# Mutating a minibinder against a Parachlamydia DUF3887 protein

Target, a DUF3887 domain-containing protein from Parachlamydia: MKYLFLSIALFFASFAAPNYASADYQSLLDSTSRYVEFVNQFGSEEGGAEGSESIFAPTFRKSVNGELSDETPESFLEQMEFAKIWVGGWYAQVLNVTVSPETQSATIYYICTTKEEKAYITFAMLHFNEDNQITELTTVYNLYAGQEDLVHIN

Starting minibinder, 69 residues: DEELAKLYSHEEILEGLRELKATIKSKKAKDEDDEDEKEADALAQNPTFTKSWYRKLAGKVAKYIERKK

Predicted complex (target, then binder):
């Protein structure tokens, strides 16, 4: 009898909160969107590093294609400035986002097109701290070698 | 070359990069040849956006700045 009532209470509590997106999920999705917006704002003609202190944690690392690239946000931002001068700018078109509250992470699948008319297909994994700042950025990319035709034909 | 780049501020390297890019573009239009500038252009035309790539290109920029002195 005692365990039956407890089981019923747990069962009803489960039904009382169905299908809510967790606050952690929405927060990570918003933080991921802020990162994409920052990348695109930086890649625009007028853009720069504005707002980076709210995006990146002071303890930060970036890896590219399996190689450690940066150990600070400053190093990464300097490299972005360098790249922008050389390629002229860029735009990241997001194709998919996956968010994992269990690991405080997100993965972005996107195409980055530069003003030099090269396109890079990229997966970026982001890890966040409790303040929703990025602590780790892991990217894997390749030069999208196909002439830009219809993606749908593949 | 990469060691030479450490003697310049980030802003000096960025300005040197802008000048080097313009110089390469101008010399291509005139069909002029400079081996270090060709190497810098080859690096920039095949970016990997790795630390090694940035260091190599910054080294070429620093060498360019030194030659303009």
């Amino acid at each position: 009898m005692k365990y039956l009532f407890l089981s019923i209470a747990l069962f009803f509590a489960s039904f009382a909160a169905p299908n809510y997106a967790s606050a952690d999920y929405q927060s990570l999705l918003d933080s991921t969107s802020r990162y994409v917006e920052f990348v695109n704002q930086f890649g625009s003609e007028e853009g720069g590093a504005e707002g980076s202190e709210s995006i990146f944690a002071p303890t930060f690392r970036k890896s590219v294609n399996g190689e450690l690239s940066d150990e600070t946000p400053e190093s990464f931002l300097e490299q972005m400035e360098f790249a922008k001068i050389w390629v002229g700018g860029w735009y990241a078109q997001v194709l998919n986002v996956t968010v994992s509250p269990e690991t405080q992470s997100a993965t972005i699948y996107y195409i980055c097109t530069t003003k030099e008319e090269k396109a890079y297909i990229t997966f970026a994994m982001l890890h966040f701290n409790e303040d929703n700042q990025i602590t780790e950025l892991t990217t894997v990319y390749n030069l999208y070698a196909g002439q830009e035709d219809l993606v749908h034909i593949n | 070359d990469e060691e030479l780049a450490k003697l310049y501020s980030h802003e000096e390297i960025l300005e040197g990069l802008r000048e080097l890019k313009a110089t390469i573009k101008s010399k291509k239009a005139k069909d002029e040849d400079d081996e270090d500038e060709k190497e810098a252009d080859a690096l920039a035309q095949n970016p990997t956006f790795t630390k090694s790539w940035y260091r190599k290109l910054a080294g070429k920029v620093a060498k360019y700045i030194e030659r303009k002195k």

The site centres on a target helix that displays hydrophobic Phe82, Ile85 and Trp86 beside acidic Glu78 and Glu81. The binder meets it mainly with helices 2 and 4, while the loop before helix 4 reaches the target's strand residues Tyr120 and Tyr141. All structures here are computed rather than measured, so read every effect on binding as a prediction.

## L17M+D41E+L57M

The starting design is our first running best. Its Leu17, in helix 2, lies against target Phe82, Ile85 and Trp86; its Asp41, in helix 3, grazes Trp86; and its Leu57, in helix 4, rests on Phe82. The mutant brings no predicted gain or loss and is set aside. Both methionines keep the leucines' contacts and Met57 adds target Trp86, while Glu41 finds no lasting partner. One flexible hydrophobic side chain apparently substitutes for another.

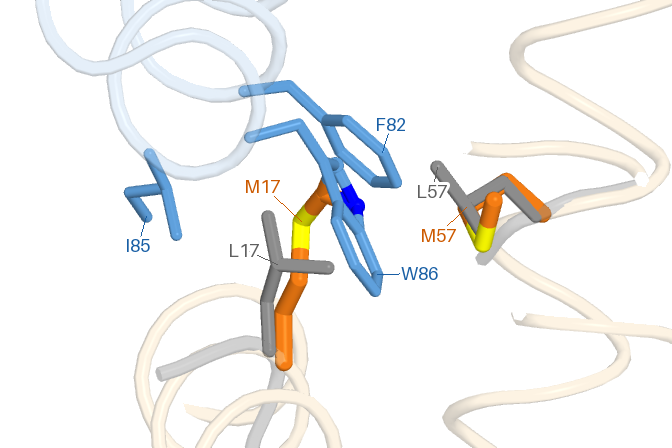
L17M and L57M beside target Phe82, Ile85 and Trp86, with old side chains gray, new ones orange and target residues blue. In every panel, a dashed line is a polar contact in that particular model; the text goes by what most predictions agree on, which may be fewer bonds.

## L17S+L57E

The same leucines, both touching target Phe82, become serine and glutamate. Of the two designs, the better predicted binder is the running best. The mutant cannot be placed reliably on the target. Burying polar groups on a hydrophobic patch is probably costly, though either mutation could be responsible.

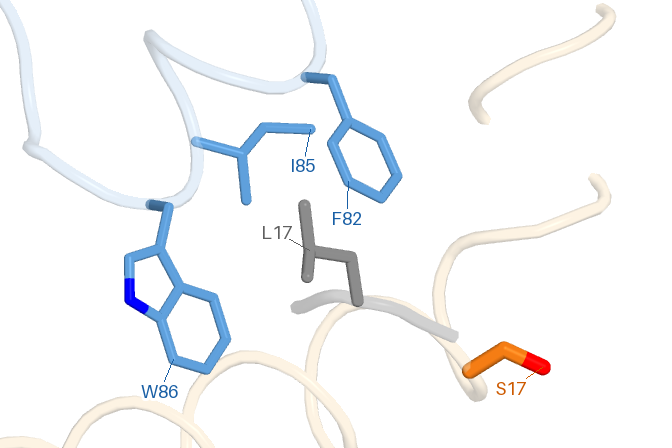
L17S, overlaid on the earlier pose, with target Phe82, Ile85 and Trp86.

## R18Q

Arg18, in binder helix 2, leans on target Ile85. With R18Q, the modelled complex seems just as tightly bound, and arginine stays. Glutamine keeps that contact, and binder Leu57 picks up target Trp86. The charge at position 18 appears dispensable.

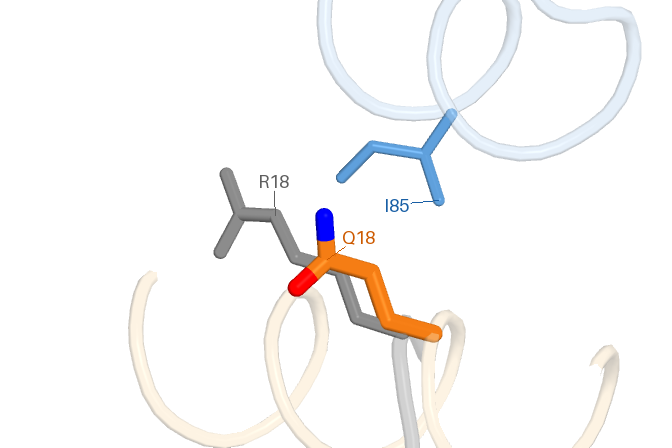
R18Q beside target Ile85.

## N46D

Asn46, in the binder's loop, has no consistent contact with the target. Predicted binding after N46D is on par with that of the running best, which stands. Aspartate finds no partner either, probably explaining why the added charge matters little.

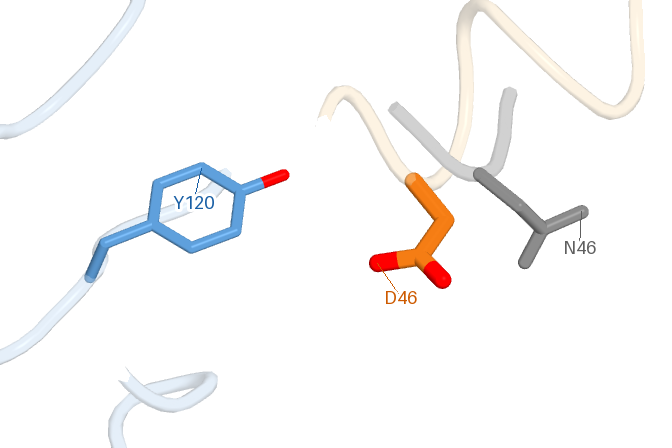
N46D with target Tyr120.

## A58V

Ala58, in binder helix 4, touches target Phe82. In the A58V mutant, the computed interaction is preserved, and alanine is retained. Binder Val58 and Val61 both meet that ring, but binder Lys21 loses its salt bridge to target Glu116. These changes may offset each other.

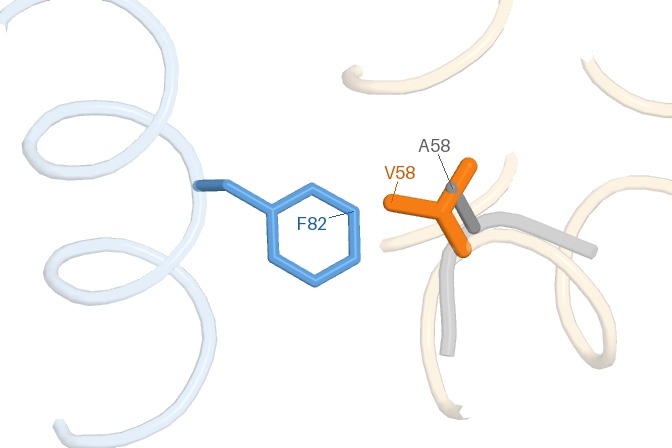
A58V beside target Phe82.

## L14E+Y54F+L57F

Leu14, in binder helix 2, covers target Glu81, Phe82 and Ile85. In helix 4, Tyr54 hydrogen-bonds to the backbone of target Gln79 and, like Leu57, touches target Phe82. This mutant is one to drop: it is predicted to bind worse. Its placement is uncertain. Plausible costs include a negative charge beside target Glu81, the missing tyrosine hydroxyl and crowding at position 57.

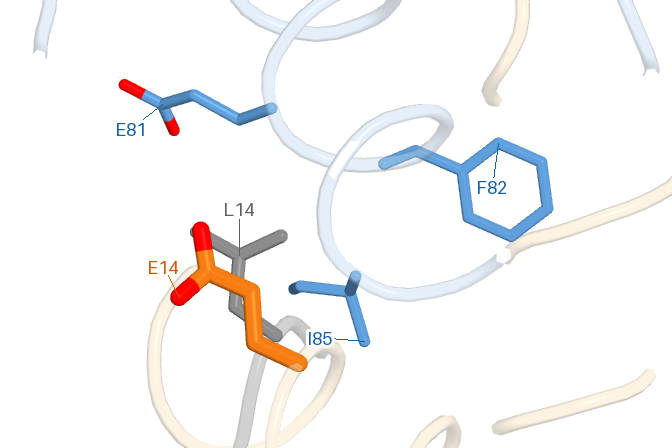
L14E with target Glu81, Phe82 and Ile85.

## H10M+L17A

His10, in binder helix 2, rests on target Glu78 and hydrogen-bonds to Glu81. Binder Leu17 faces target Phe82, Ile85 and Trp86. Between the running best and the mutant, the better predicted binder is the mutant, by far, and both mutations carry forward.

Met10 keeps the packing without the hydrogen bond, and Ala17 retains leucine's partners. Binder Leu20 now reaches target Trp86, while binder Pro47 meets target Val87 and makes a backbone hydrogen bond to Tyr120. Binder Lys51 and Ala58 lose their packing on target Ser69 and Phe82, respectively. A smaller residue 17 may let the surfaces settle together, but the mutations are not tested separately.

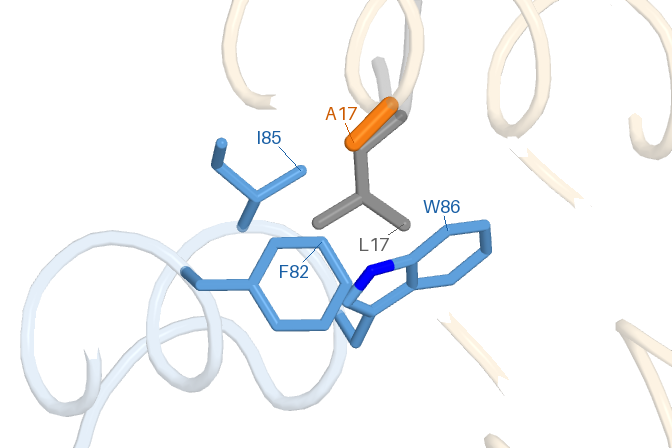
L17A beside target Phe82, Ile85 and Trp86.

## F49L

Phe49, in the binder's loop, sits among target Ala83, Val87 and Tyr120. With F49L, the modelled complex seems much more loosely bound, so phenylalanine stays. No dependable bound arrangement emerges. Since leucine is also hydrophobic, this single mutation suggests that the ring's size and flat shape matter.

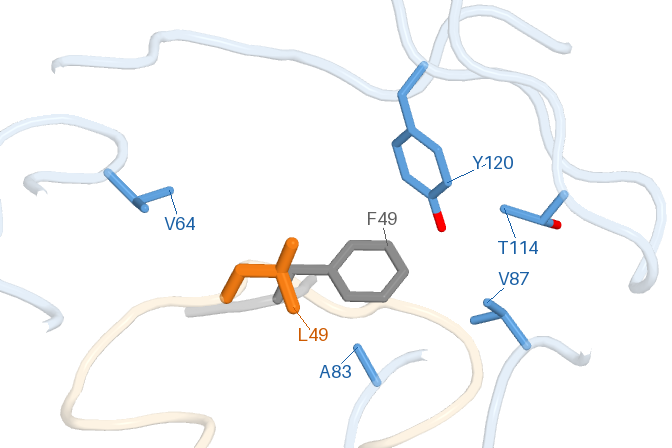
F49L with target Val64, Ala83, Val87, Thr114 and Tyr120.

## I13K+L14E+Y54F

Binder Ile13 and Leu14, in helix 2, both touch target Phe82, and binder Tyr54 now lies against target Gln79, Phe82 and Ala83. Predicted binding after these mutations is far worse than that of the running best. The new contacts cannot be read with confidence, but charges facing a hydrophobic ring are a likely liability. L14E and Y54F again occur together, so their effects remain entangled.

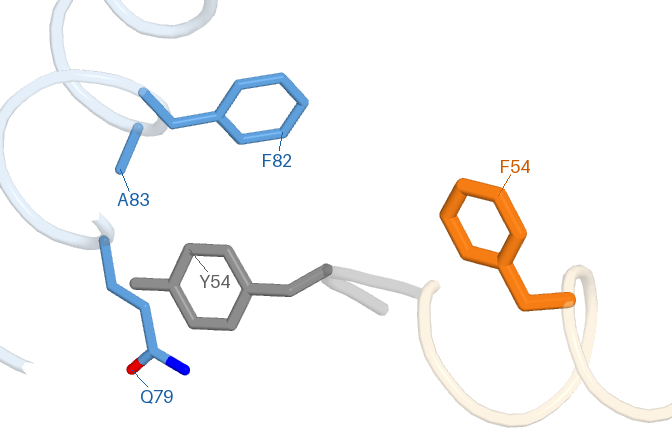
Y54F, overlaid on the earlier pose, with target Gln79, Phe82 and Ala83.

## I24L

Ile24, in binder helix 2, only brushes target Trp86. In the I24L mutant, the computed interaction is strengthened, making it the running best. Leucine's own contact is just as slight, but binder Trp53 gains target Trp86 and binder Lys51 regains target Ser69. The benefit may be indirect, perhaps because leucine suits a helix better than beta-branched isoleucine does.

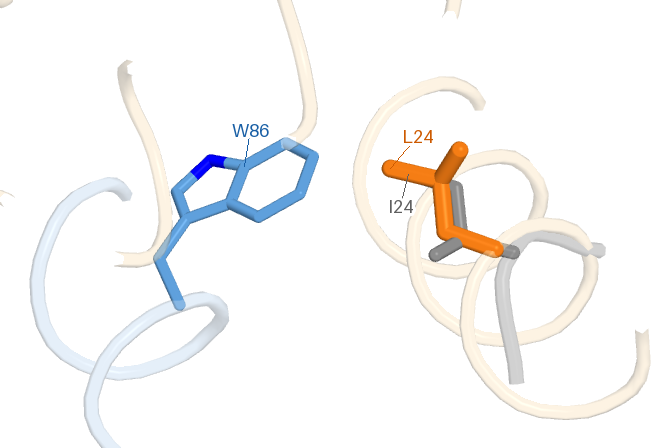
I24L near target Trp86.

## L14I+Q45D+P47V

Binder Leu14 covers target Glu81, Phe82 and Ile85, and Gln45, in binder helix 3, grazes target Lys118. The loop's Pro47 touches target Val87 and Lys118 and hydrogen-bonds through its backbone to Tyr120. The mutant is dropped, with far worse predicted binding.

Ile14 keeps leucine's partners and Asp45 makes a backbone hydrogen bond to target Lys118, but Val47 holds only target Val87. Binder Phe49 and Tyr54 lose some packing, although binder Trp53 gains target Phe82. Without proline's rigid ring, the loop may be less well positioned, though the other mutations could contribute.

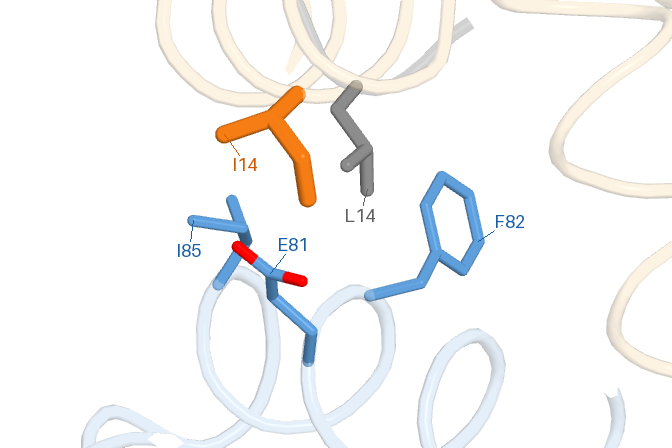
L14I beside target Glu81, Phe82 and Ile85.

## K51G+L57K

In binder helix 4, Lys51 touches target Ser69, and Leu57 spans target Phe82 and Trp86. Of the two designs, the running best is expected to bind far better. The mutant has no well-defined position on the target. Glycine may loosen the helix, and lysine at 57 would put a charge into hydrophobic packing, as glutamate would have earlier.

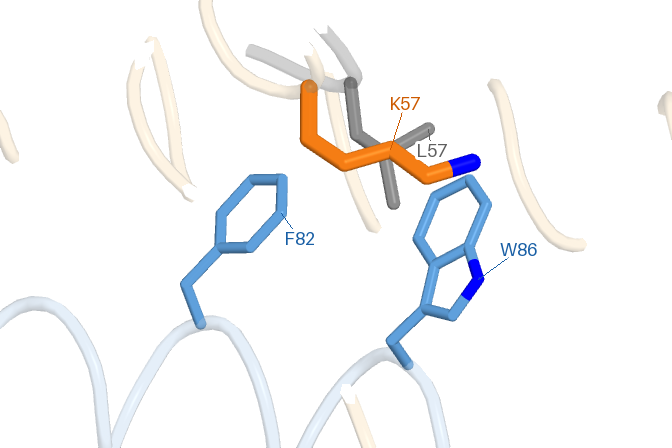
L57K with target Phe82 and Trp86.

## L20M+A58I

Leu20, in binder helix 2, rests on target Trp86, while binder Ala58 now only skims target Phe82. With L20M+A58I, the modelled complex seems far more loosely bound, and neither mutation is kept. There are no trustworthy contacts to explain this. Valine was tolerated at 58 in the starting design, but the present interface may lack room for isoleucine, or may depend on leucine's shape at 20.

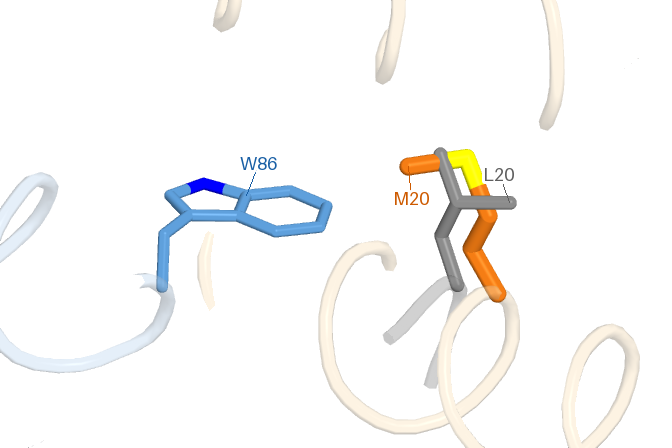
L20M, overlaid on the earlier pose, with target Trp86.

## A17T+P47Y+T48W

Binder Ala17 faces target Phe82, Ile85 and Trp86. The backbones of binder Pro47 and Thr48 hydrogen-bond to target Tyr120 and Tyr141, respectively. Computed binding after these mutations falls far below that of the running best.

The binder shifts. Thr17 keeps alanine's partners, and Trp48 retains the backbone bond while spreading over target Ala83, Val87, Trp90, Thr114, Tyr120 and Tyr141. However, Tyr47 loses proline's contacts, and binder Phe49 trades target Val87 and Tyr120 for Gln79 and Met80. Tryptophan seems to take phenylalanine's place, a reminder that one residue's new contacts can come at its neighbours' expense.

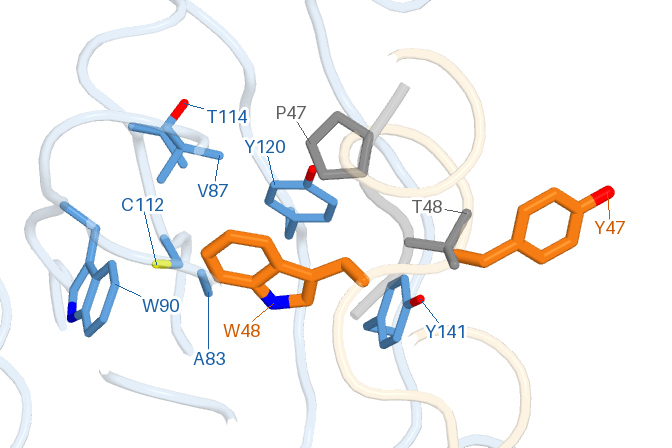
T48W and P47Y with target Ala83, Val87, Trp90, Cys112, Thr114, Tyr120 and Tyr141.

## L20P+A44L+L57I

Binder Leu20, Ala44 and Leu57 converge on target Trp86 from helices 2, 3 and 4. In this mutant, the predicted interaction is greatly weakened, so the running best stands. The bound geometry is unresolved. Proline probably disturbs helix 2, and the other mutations may fit poorly around the tryptophan.

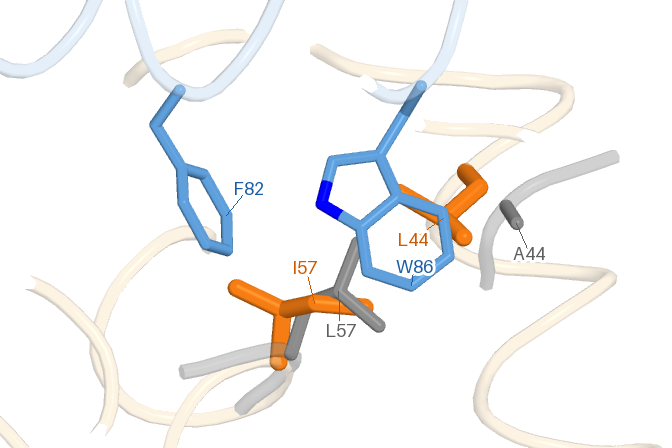
L57I and A44L, overlaid on the earlier pose, with target Phe82 and Trp86.

## M10H+D31G+D33L

Binder Met10 lies on target Glu78, while Asp31 and Asp33 occupy a binder loop with no lasting target contact. This mutant is a keeper: it is predicted to bind better. His10 restores the hydrogen bond to target Glu81, and binder Leu24 now settles against target Trp86, while Gly31 and Leu33 remain unengaged. The bond may help, as may the altered loop or the loss of negative charge. Histidine's return also suggests, without proving, that L17A drove the earlier gain.

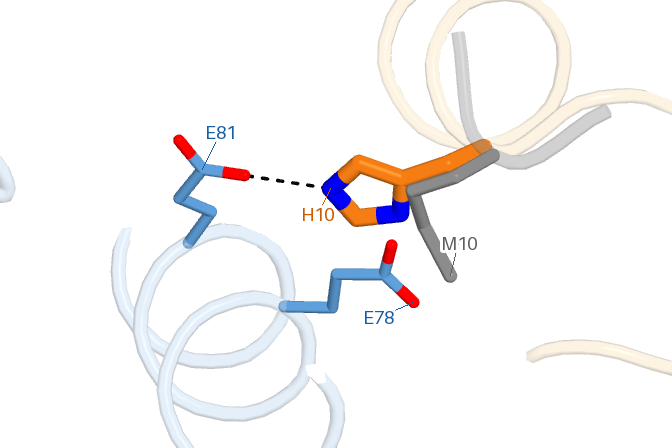
M10H beside target Glu78 and Glu81.

## What this target wants from a binder

The best design overall carries L17A+I24L+D31G+D33L. It has a confidently modelled interface and is predicted to bind far better than the start.

Final sequence: DEELAKLYSHEEILEGARELKATLKSKKAKGELDEDEKEADALAQNPTFTKSWYRKLAGKVAKYIERKK

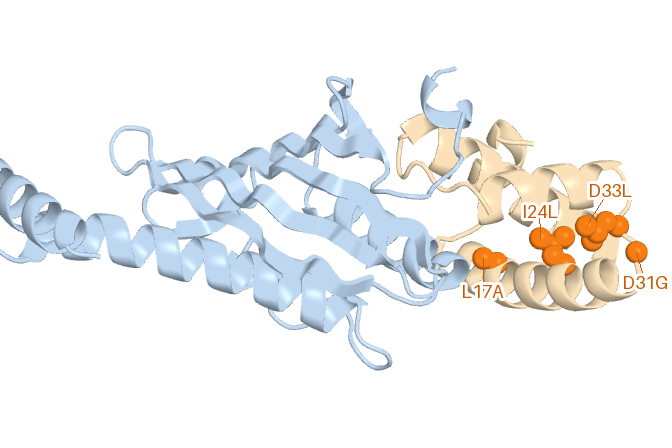
The whole final complex, with the target pale blue, the binder pale orange and side chains that differ from the start as orange spheres.

The predictions favor a close hydrophobic fit around target Phe82, Ile85 and Trp86. The binder supplies it with Ile13, leucines at 14, 20, 24 and 57, aromatic Trp53 and Tyr54, and small alanines at 17, 44 and 58. In the loop, they favor phenylalanine at 49, alongside Pro47 and Thr48 with their backbone bonds to target Tyr120 and Tyr141. Polar pairs sit at the edges: binder His10 with target Glu81, and binder Lys21 with target Glu116.

Single mutations support Phe49 and Leu24 directly, and indicate some tolerance at 18, 46 and 58 in the starting design. The other preferences rest on combined mutations or contacts alone. With that caution, the predictions favor keeping charges away from positions 13, 14 and 57, proline and glycine out of the contacting helices, and bulky rings away from 47 and 48.